# Mutation by Mutation: A Nanobody Against an OmpR/PhoB-Type Domain

The target is a bacterial OmpR/PhoB-type domain-containing protein, and the binder is a nanobody; residues are numbered sequentially along each chain shown.

Target sequence: MNGLVIDKGRHRVTLHGLELQLTMTEFGILTLLAEKQGWVFSRQQIIDAVRGYDFLVTPRAVDVQIFGLRKKLGDFGTMIETVRGMGYRFKSQEEGNDSL

Starting nanobody sequence: QVQLQESGGGLVQPGGSLRLSCAASGRISSTASMSWFRQAPGKEREFVAVAYPGGGKPFYADSVQGRFTVSRDDAKNTVYLQMNSLKPEDTAVYYCAIERSINGITIILYWGQGTQVTVSA

A model of the two together, with the target as the first chain:
Amino acid sequence: MNGLVIDKGRHRVTLHGLELQLTMTEFGILTLLAEKQGWVFSRQQIIDAVRGYDFLVTPRAVDVQIFGLRKKLGDFGTMIETVRGMGYRFKSQEEGNDSL
Amino acid sequence: QVQLQESGGGLVQPGGSLRLSCAASGRISSTASMSWFRQAPGKEREFVAVAYPGGGKPFYADSVQGRFTVSRDDAKNTVYLQMNSLKPEDTAVYYCAIERSINGITIILYWGQGTQVTVSA
């Protein structure tokens, strides 16, 4: 069991060794946020980043996608933060890794 | 952008040894880990070993601990897997990967194309 593992090439995600069943849109959002931890992405930036997957995502739908993604991520769901009036980001681990 | 090419696979008798190499073409972040996975027919791709940047202690799957040694040459962007005391259950396609781990999250950024290792009695 290795926490959250995102396999970009195979489009697979495992949580504590168990494969999560993410949609292509959910996978795209997760990958976008997790690769640039600490960055705030607007709803439109999220839509632009997942353009070309199986689903067309409107700005209004992004919140629904984030809610579903958070639920599927279990204990890692809190790593996706809402930034009021701006969008979403993957939490930066300033408390856990700044000694590195 | 980064392409990985494994080499050194082949057919070997039980108890034998092989050394796999994986060279990366392109620039790899100095914080990236290089790892090995394997996939036997009909099975899931499984972790084998990881070489951390900066010379940290490698980590191995239990099934290969003590028999396999992973190492890397950062000047050549190359990771190696020395496989000793090979067993038939080590038969698989071996893949190298570039990973990054942040906040307990591992992102596998690139996969190699794989090299076949066959250990037959």

Every structure and every binding effect described here is computed, not measured, and may be wrong.

## I102R and I105V

What happens when two isoleucines in the binder's CDR3 change together? In the parent sequence, I102 packs on the target's Q37, while I105 sits against a greasy patch made of the target's L4, F76 and F90. The variant puts a long, positively charged side chain at 102 and a slightly smaller hydrophobic one at 105.

Result: predicted affinity is higher, and both mutations enter the parent sequence. R102 still packs on Q37 and its backbone now hydrogen-bonds to that residue. V105 keeps the whole greasy patch and adds I6. A likely reading is that valine's modest, hydrophobic side chain suits this patch, but the pair does not show which mutation matters more.

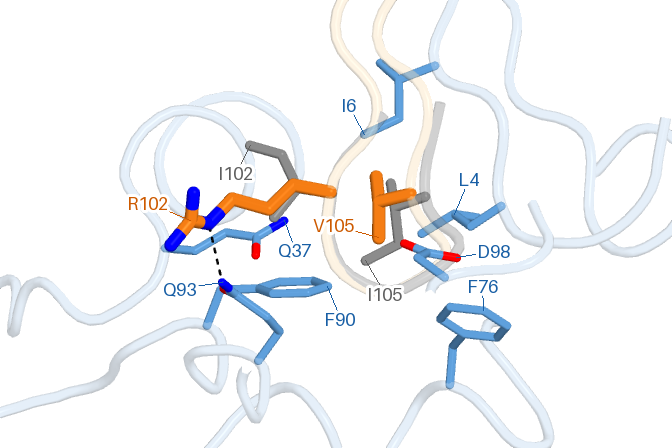
Close-up of I102R and I105V, with the old side chains in gray, the new ones in orange and the target's L4, I6, Q37, F76, F90, Q93 and D98 in blue. In every panel, a dashed line is a polar contact in that particular model; a bond that most other predictions lack is treated as absent in the text.

## R102L and N103Y

Can the same stretch of CDR3 take a hydrophobic residue and an aromatic one? R102 packs on the target's Q37 and hydrogen-bonds to it through its backbone. Its neighbor N103 packs on the target's M79 and Q93, and its side chain hydrogen-bonds to the backbone of K91.

Result: predicted affinity is lower, so the parent sequence stays as it was. L102 still packs on Q37 but without the hydrogen bond, and Y103 keeps only Q93. Perhaps the new side chains, one nonpolar and one bulky, replace polar contacts poorly here; the two effects cannot be separated.

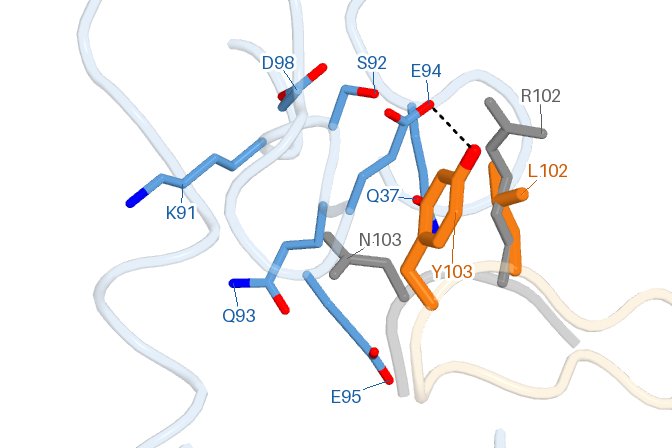
Close-up of R102L and N103Y, with the target's Q37, K91, S92, Q93, E94, E95 and D98.

## S101E and T106R

Do charged side chains help at 101 and 106? S101 has no lasting contact with the target. T106 packs on the target's V5, and its backbone pairs with the backbones of L4 and I6.

Result: predicted affinity is about the same, and the parent sequence is kept. E101 finds no lasting contact either, and R106 repeats every contact of T106. Elsewhere, the binder's F37 no longer packs on the target's M1. With the contacts at both mutated positions unchanged, the flat outcome is unsurprising, though opposing effects could also cancel.

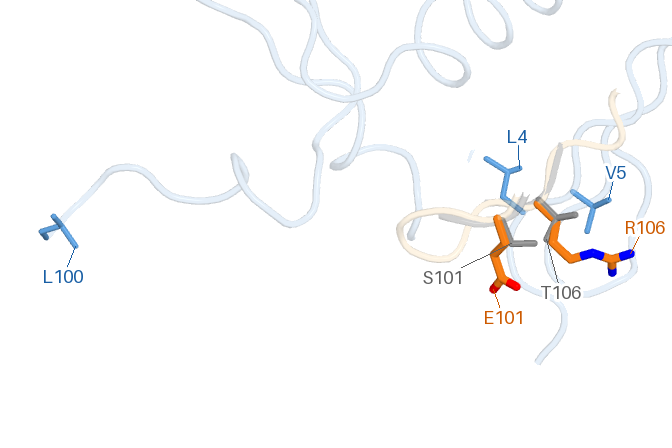
Close-up of S101E and T106R, with the target's L4, V5 and L100.

## I108F

Is there room for an aromatic ring at 108? I108 packs on the target's V5 and D7, and its backbone hydrogen-bonds with the backbones of I6 and K8.

Result: predicted affinity is lower, and I108 remains in the parent sequence. F108 makes the same contacts as I108. The losses are elsewhere: the binder's F37 and F47 stop packing on the target's M1, and the binder's E44 loses its salt bridge with R12. The larger ring may disturb the surrounding fit, but the contacts at 108 itself do not show it.

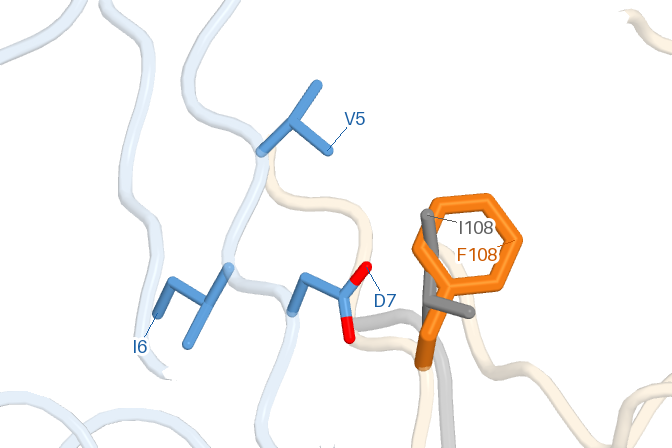
Close-up of I108F, with the target's V5, I6 and D7.

## R102N and V105T

What if 102 becomes shorter and uncharged while 105 becomes polar? R102 packs on the target's Q37 with a backbone hydrogen bond, and V105 packs on L4, I6, F76 and F90.

Result: predicted affinity is lower, and neither mutation is carried forward. N102 keeps both contacts and adds a further hydrogen bond to Q37. T105, however, holds only L4, and the binder's F37 and F47 both leave M1. The loss plausibly reflects a polar side chain in a greasy patch, although R102N may contribute too.

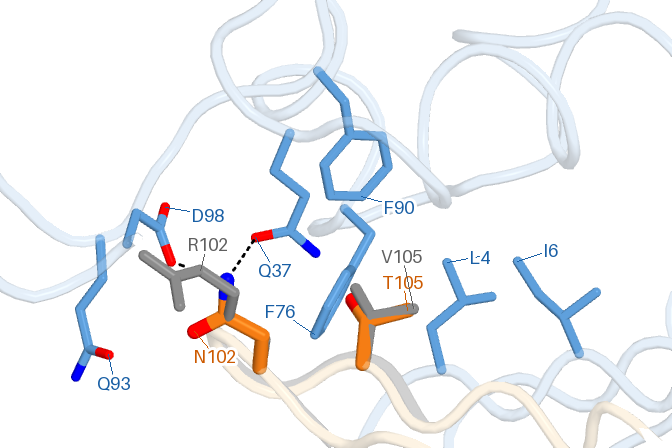
Close-up of R102N and V105T, with the target's L4, I6, Q37, F76, F90, Q93 and D98.

## R102H and I107Q

Can 107 be polar, with histidine at 102? R102 touches Q37 as before. I107 packs on the target's I6, K8, A34 and E35.

Result: predicted affinity is far lower, and the parent sequence is unchanged. The model settles on no dependable placement for this variant, so no new contacts can be read. Glutamine is a polar stand-in for a hydrophobic side chain that touches I6 and A34, which may be part of the problem; the histidine cannot be ruled out.

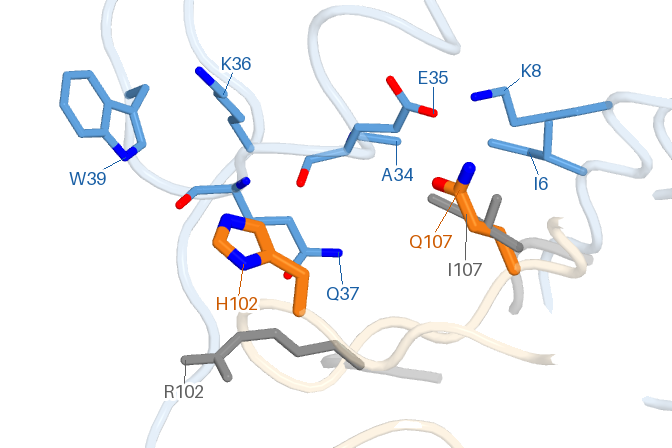
Close-up of R102H and I107Q, laid onto the earlier design's placement, with the target's I6, K8, A34, E35, K36, Q37 and W39.

## T106S and L109H

How does the loop respond to a small trim at 106 and a new ring at 109? T106 packs on V5 and pairs through its backbone with L4 and I6. L109 makes only slight contact with the target's K8.

Result: predicted affinity is far lower, and both original residues stay. S106 retains the contacts of T106, and H109 actually gains packing on K8 and E35. The binder's I108 loses its packing on D7. These changes look too small to explain so large a drop, and the pair leaves its source open.

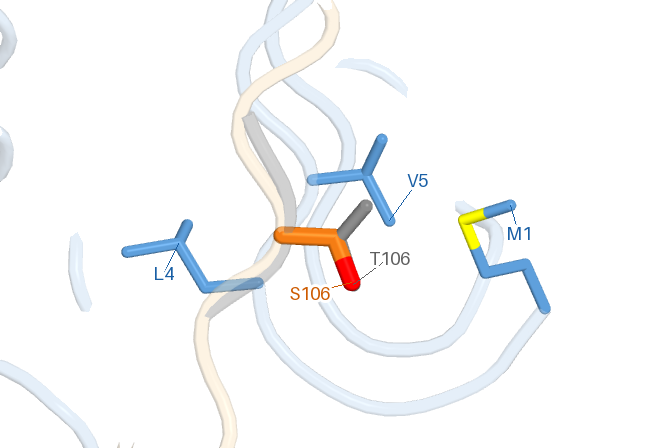
Close-up of T106S, with the target's M1, L4 and V5.

## R100K and V105Y

Does the greasy patch accept a large aromatic side chain? V105 packs on the target's L4, I6, F76 and F90. R100, changed to lysine in the same variant, only grazes E35.

Result: predicted affinity is far lower, and the parent sequence keeps R100 and V105. The modelled complex has no trustworthy arrangement, so the contacts of K100 and Y105 are unknown. Since lysine preserves the positive charge, the size of tyrosine at 105 is the likelier suspect, but this variant does not isolate it.

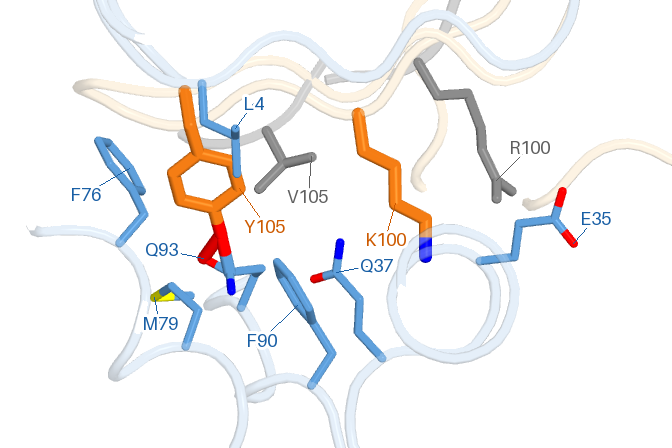
Close-up of R100K and V105Y, with the target's L4, E35, Q37, F76, M79, F90 and Q93.

## E99L and L109Q

What if a charged residue turns hydrophobic at 99 while a hydrophobic one turns polar at 109? E99 has no lasting contact with the target, and L109 makes only slight contact with K8.

Result: predicted affinity is higher, and both mutations join the parent sequence. L99 now packs on the target's L100, while Q109 touches K8 as lightly as before. The binder's F47 gives up M1. The new pairing of two hydrophobic side chains is a reasonable explanation, though Q109 may also play a part.

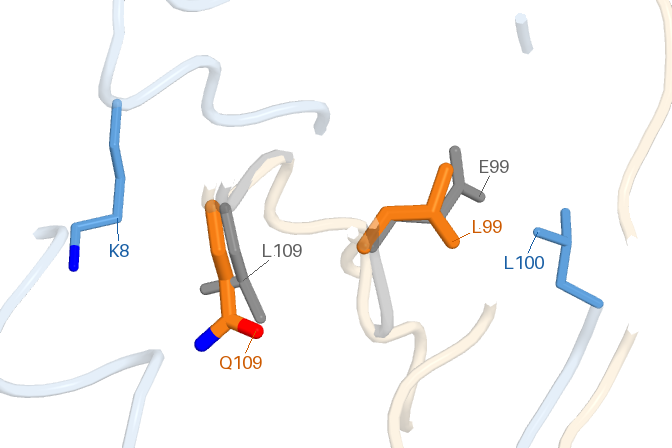
Close-up of E99L and L109Q, with the target's K8 and L100.

## G104S and I108V

Can 104 carry a side chain while 108 loses some bulk? G104 pairs through its backbone with the target's L4. I108 packs on V5 and D7, with backbone hydrogen bonds to I6 and K8.

Result: predicted affinity is far lower, and the parent sequence holds. S104 keeps the bond to L4 and adds packing on F76. V108 keeps its backbone bonds and D7 but loses V5, and the binder's F37 loses M1. The smaller valine may fill the space by V5 less well, yet the size of the drop is not explained, nor can it be assigned to either mutation.

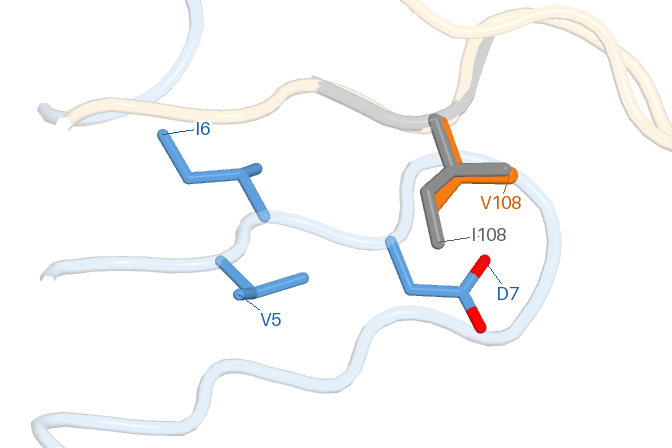
Close-up of I108V, with the target's V5, I6 and D7.

## S101I

Does a hydrophobic side chain find a use at 101? In the current parent sequence, S101 lightly brushes the target's D98, S99 and L100.

Result: predicted affinity is higher, and I101 is carried forward. It packs firmly on the same three residues, and the backbone of the binder's N103 gains a hydrogen bond with that of N97. Isoleucine's larger hydrophobic surface probably makes better use of this spot than small, polar serine.

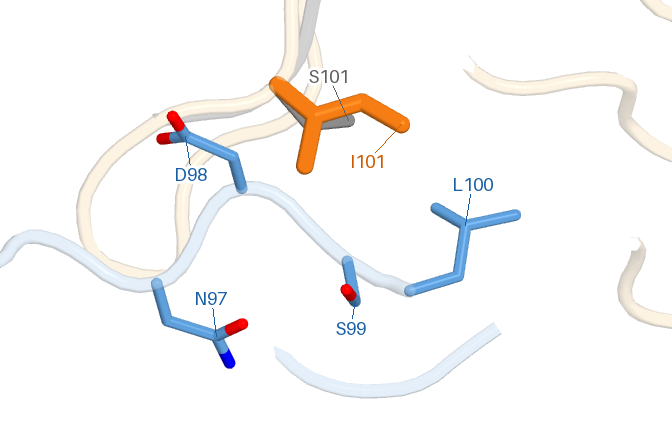
Close-up of S101I, with the target's N97, D98, S99 and L100.

## R102Y

Can an aromatic ring replace arginine at 102? R102 packs on Q37, hydrogen-bonds to it through its backbone, and now also hydrogen-bonds to the target's S92.

Result: predicted affinity is lower, and R102 stays. Y102 packs on Q37 but makes neither hydrogen bond. The binder's T106 gains M1, while F37 loses M1 and both F47 and V50 lose L100. The ring seems a poor substitute for arginine's polar contacts.

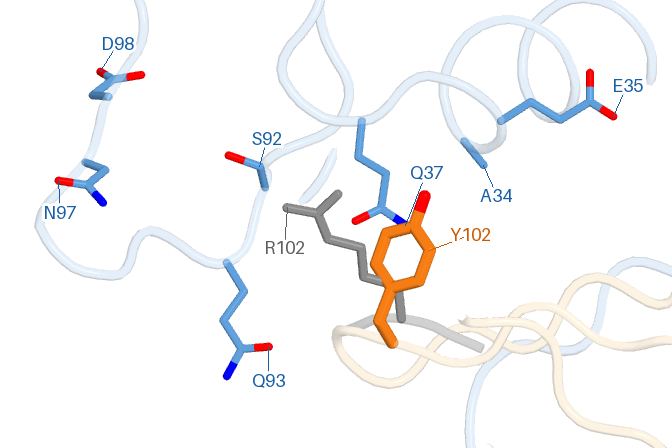
Close-up of R102Y, with the target's A34, E35, Q37, S92, Q93, N97 and D98.

## N103Y and T106M

What do two larger side chains do at 103 and 106? N103 packs on Q93, hydrogen-bonds to the backbone of K91, and pairs backbone to backbone with N97. T106 packs on V5 and L100 and pairs with L4 and I6.

Result: predicted affinity is far lower, and the parent sequence is retained. Y103 packs on S92 and Q93 and bonds to the backbone of Q93, but loses K91 and N97. M106 keeps every contact of T106 and adds M1. The binder's R102 loses its hydrogen bonds to Q37 and S92. Bulky tyrosine may displace this polar network, though T106M is not cleared.

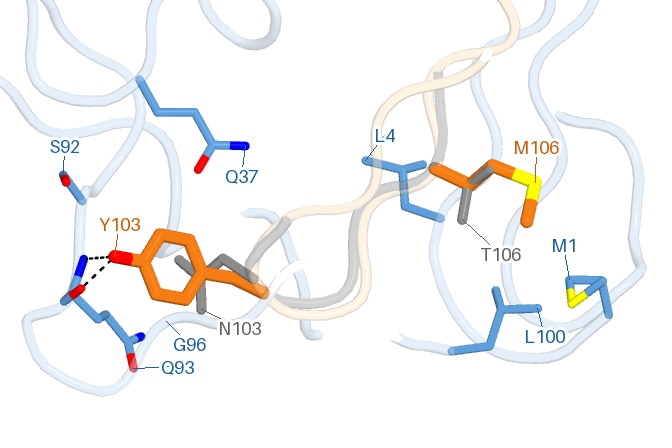
Close-up of N103Y and T106M, with the target's M1, L4, Q37, S92, Q93, G96 and L100.

## T106S and I107Q

What happens when two neighbors in the middle of CDR3 change together? T106 has the contacts just described, and I107 packs on I6, K8, A34 and E35.

Result: predicted affinity is far lower, and neither mutation is adopted. Again the model offers no reliable placement, so there are no new contacts to compare. Loss of the hydrophobic side chain at 107 is a plausible cause, but T106S is present as well.

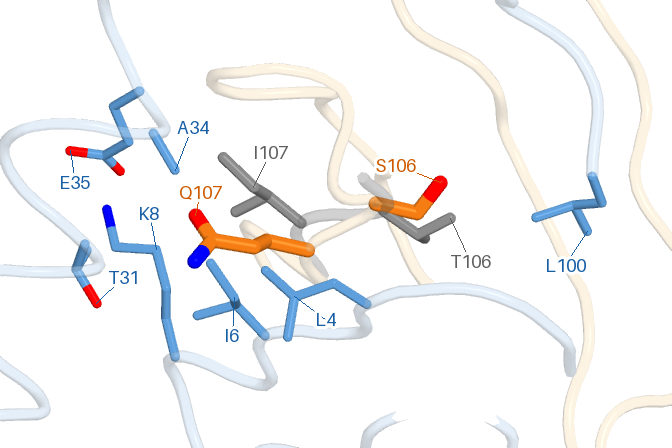
Close-up of T106S and I107Q, laid onto the earlier design's placement, with the target's L4, I6, K8, T31, A34, E35 and L100.

## R102N

What does asparagine do at 102 on its own? R102 packs on Q37, bonds to it through its backbone, and hydrogen-bonds to S92.

Result: predicted affinity is lower, and the parent sequence keeps arginine. N102 holds Q37 and adds another hydrogen bond to it, but loses S92. The binder's T106 gains M1, Y52 loses S99 and L100, and F59 loses L100. Asparagine is shorter than arginine, which may be why S92 is lost.

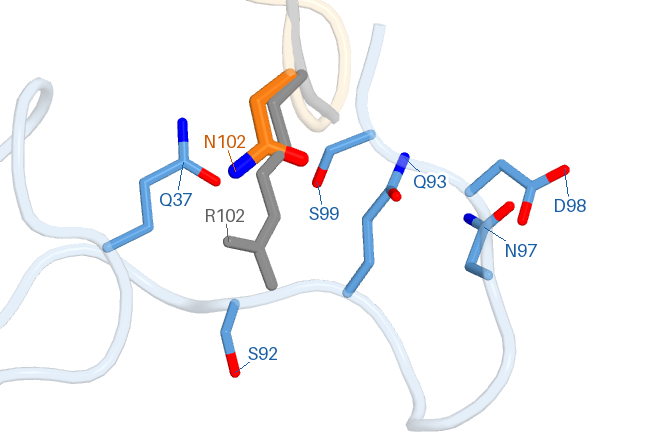
Close-up of R102N, with the target's Q37, S92, Q93, N97, D98 and S99.

## N103D

Does a negative charge suit 103? N103 packs on Q93, hydrogen-bonds to the backbone of K91, and pairs with N97 through its backbone.

Result: predicted affinity is lower, and N103 remains. D103 packs on Q93 and bonds to that residue's backbone, but K91 and N97 are lost. The binder's R100 gains hydrogen bonds to A34 and Q37, and T106 gains M1; F47 and V50 lose L100, and Y52 loses S99. Swapping a neutral amide for a charged group probably upsets the local bonding, and the gains do not make up for it.

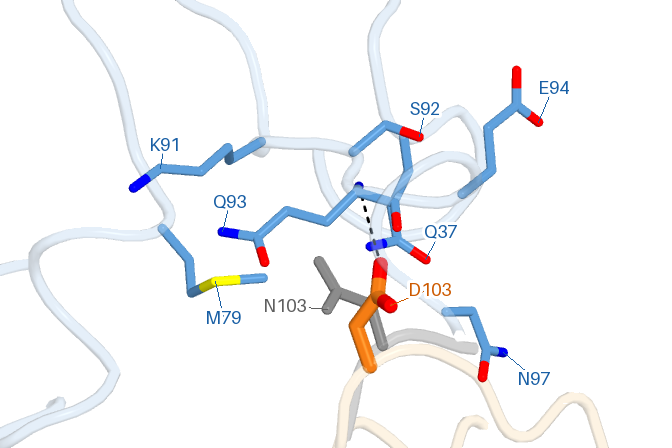
Close-up of N103D, with the target's Q37, M79, K91, S92, Q93, E94 and N97.

## Y52S and R102T

Can two contact residues be cut down at once? Y52, in CDR2, packs on the target's S99 and hydrogen-bonds to the backbone of L100. R102 touches Q37 and S92.

Result: predicted affinity is lower, and both original residues stay. S52 has no lasting contact. T102 keeps Q37 but not S92. The binder's I101 loses D98 and S99, N103 loses its bond with N97, and T106 gains M1. Smaller side chains likely give up useful reach, but the shares of the two mutations are unknown.

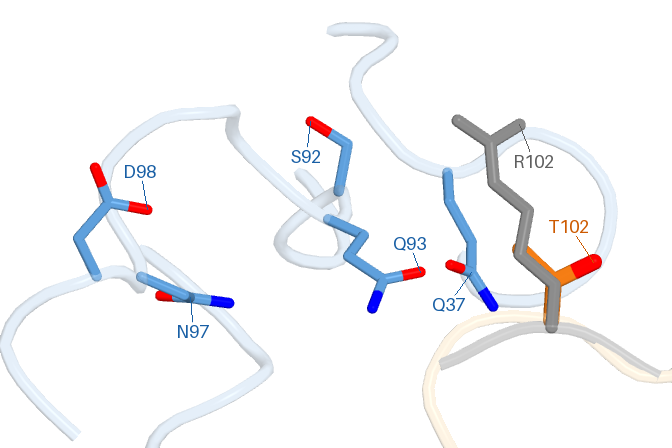
Close-up of R102T, with the target's Q37, S92, Q93, N97 and D98.

## T106P

Can proline sit at 106? T106 packs on V5 and L100, and its backbone hydrogen-bonds with those of L4 and I6.

Result: predicted affinity is far lower, and T106 stays. No dependable placement emerges, so the new contacts are unknown. Proline lacks the backbone hydrogen that other residues can donate, which probably makes it a bad match for a position that relies on backbone pairing.

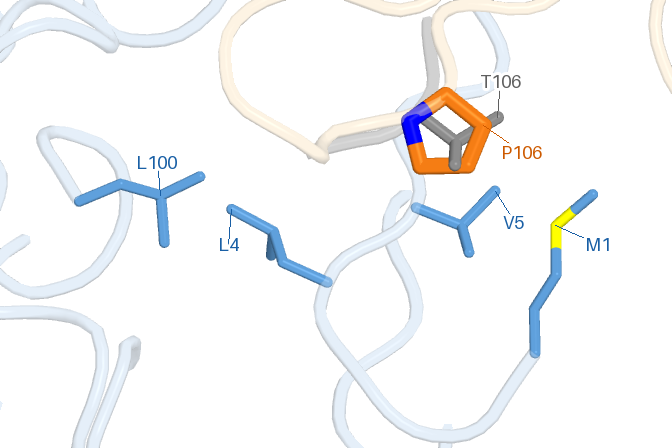
Close-up of T106P, with the target's M1, L4, V5 and L100.

## The best design

The best design is the parent sequence as it stands after S101I. It differs from the start by E99L, S101I, I102R, I105V and L109Q, and its predicted affinity is far higher than the starting design's.

Best nanobody sequence: QVQLQESGGGLVQPGGSLRLSCAASGRISSTASMSWFRQAPGKEREFVAVAYPGGGKPFYADSVQGRFTVSRDDAKNTVYLQMNSLKPEDTAVYYCAILRIRNGVTIIQYWGQGTQVTVSA

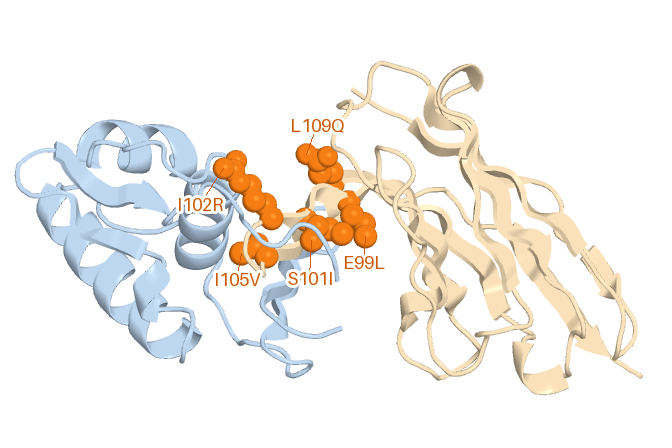
The whole complex, with the target in pale blue, the binder in pale orange and the side chains that differ from the start as orange spheres.

## What this target wants from a binder

The predictions favor a CDR3 that runs along the target's L4 to K8 strand, with backbone hydrogen bonds from 104, 106 and 108. Proline at 106 is best avoided. Threonine is the safest choice there: arginine is about neutral alongside S101E, while serine and methionine appear only in pairs that fare far worse.

Around that backbone, the predictions favor hydrophobic side chains of the right size. At 105, facing L4, F76 and F90, valine does well; threonine and tyrosine both come with losses, each in a pair. At 107, isoleucine is favored, and both pairs containing glutamine fall far. At 108, isoleucine beats the larger phenylalanine, and valine fares badly alongside G104S.

Near the target's Q37 and K91 to Q93, polar side chains matter more. Arginine is favored at 102, where it can reach both Q37 and S92; tyrosine and asparagine are each worse on their own. Asparagine is favored at 103, where aspartate alone lowers predicted affinity and tyrosine appears only in losing pairs.

The target's tail, D98 to L100, rewards hydrophobic contact. Isoleucine at 101 has the clearest support because it is tested alone; leucine at 99 looks helpful but arrives with L109Q. From the rest of the binder, F47, V50, Y52 and F59 also touch this tail, E44 pairs with R12, and W111 meets D7. Keeping them is sensible, but apart from Y52, changed only in a pair, they are untested here.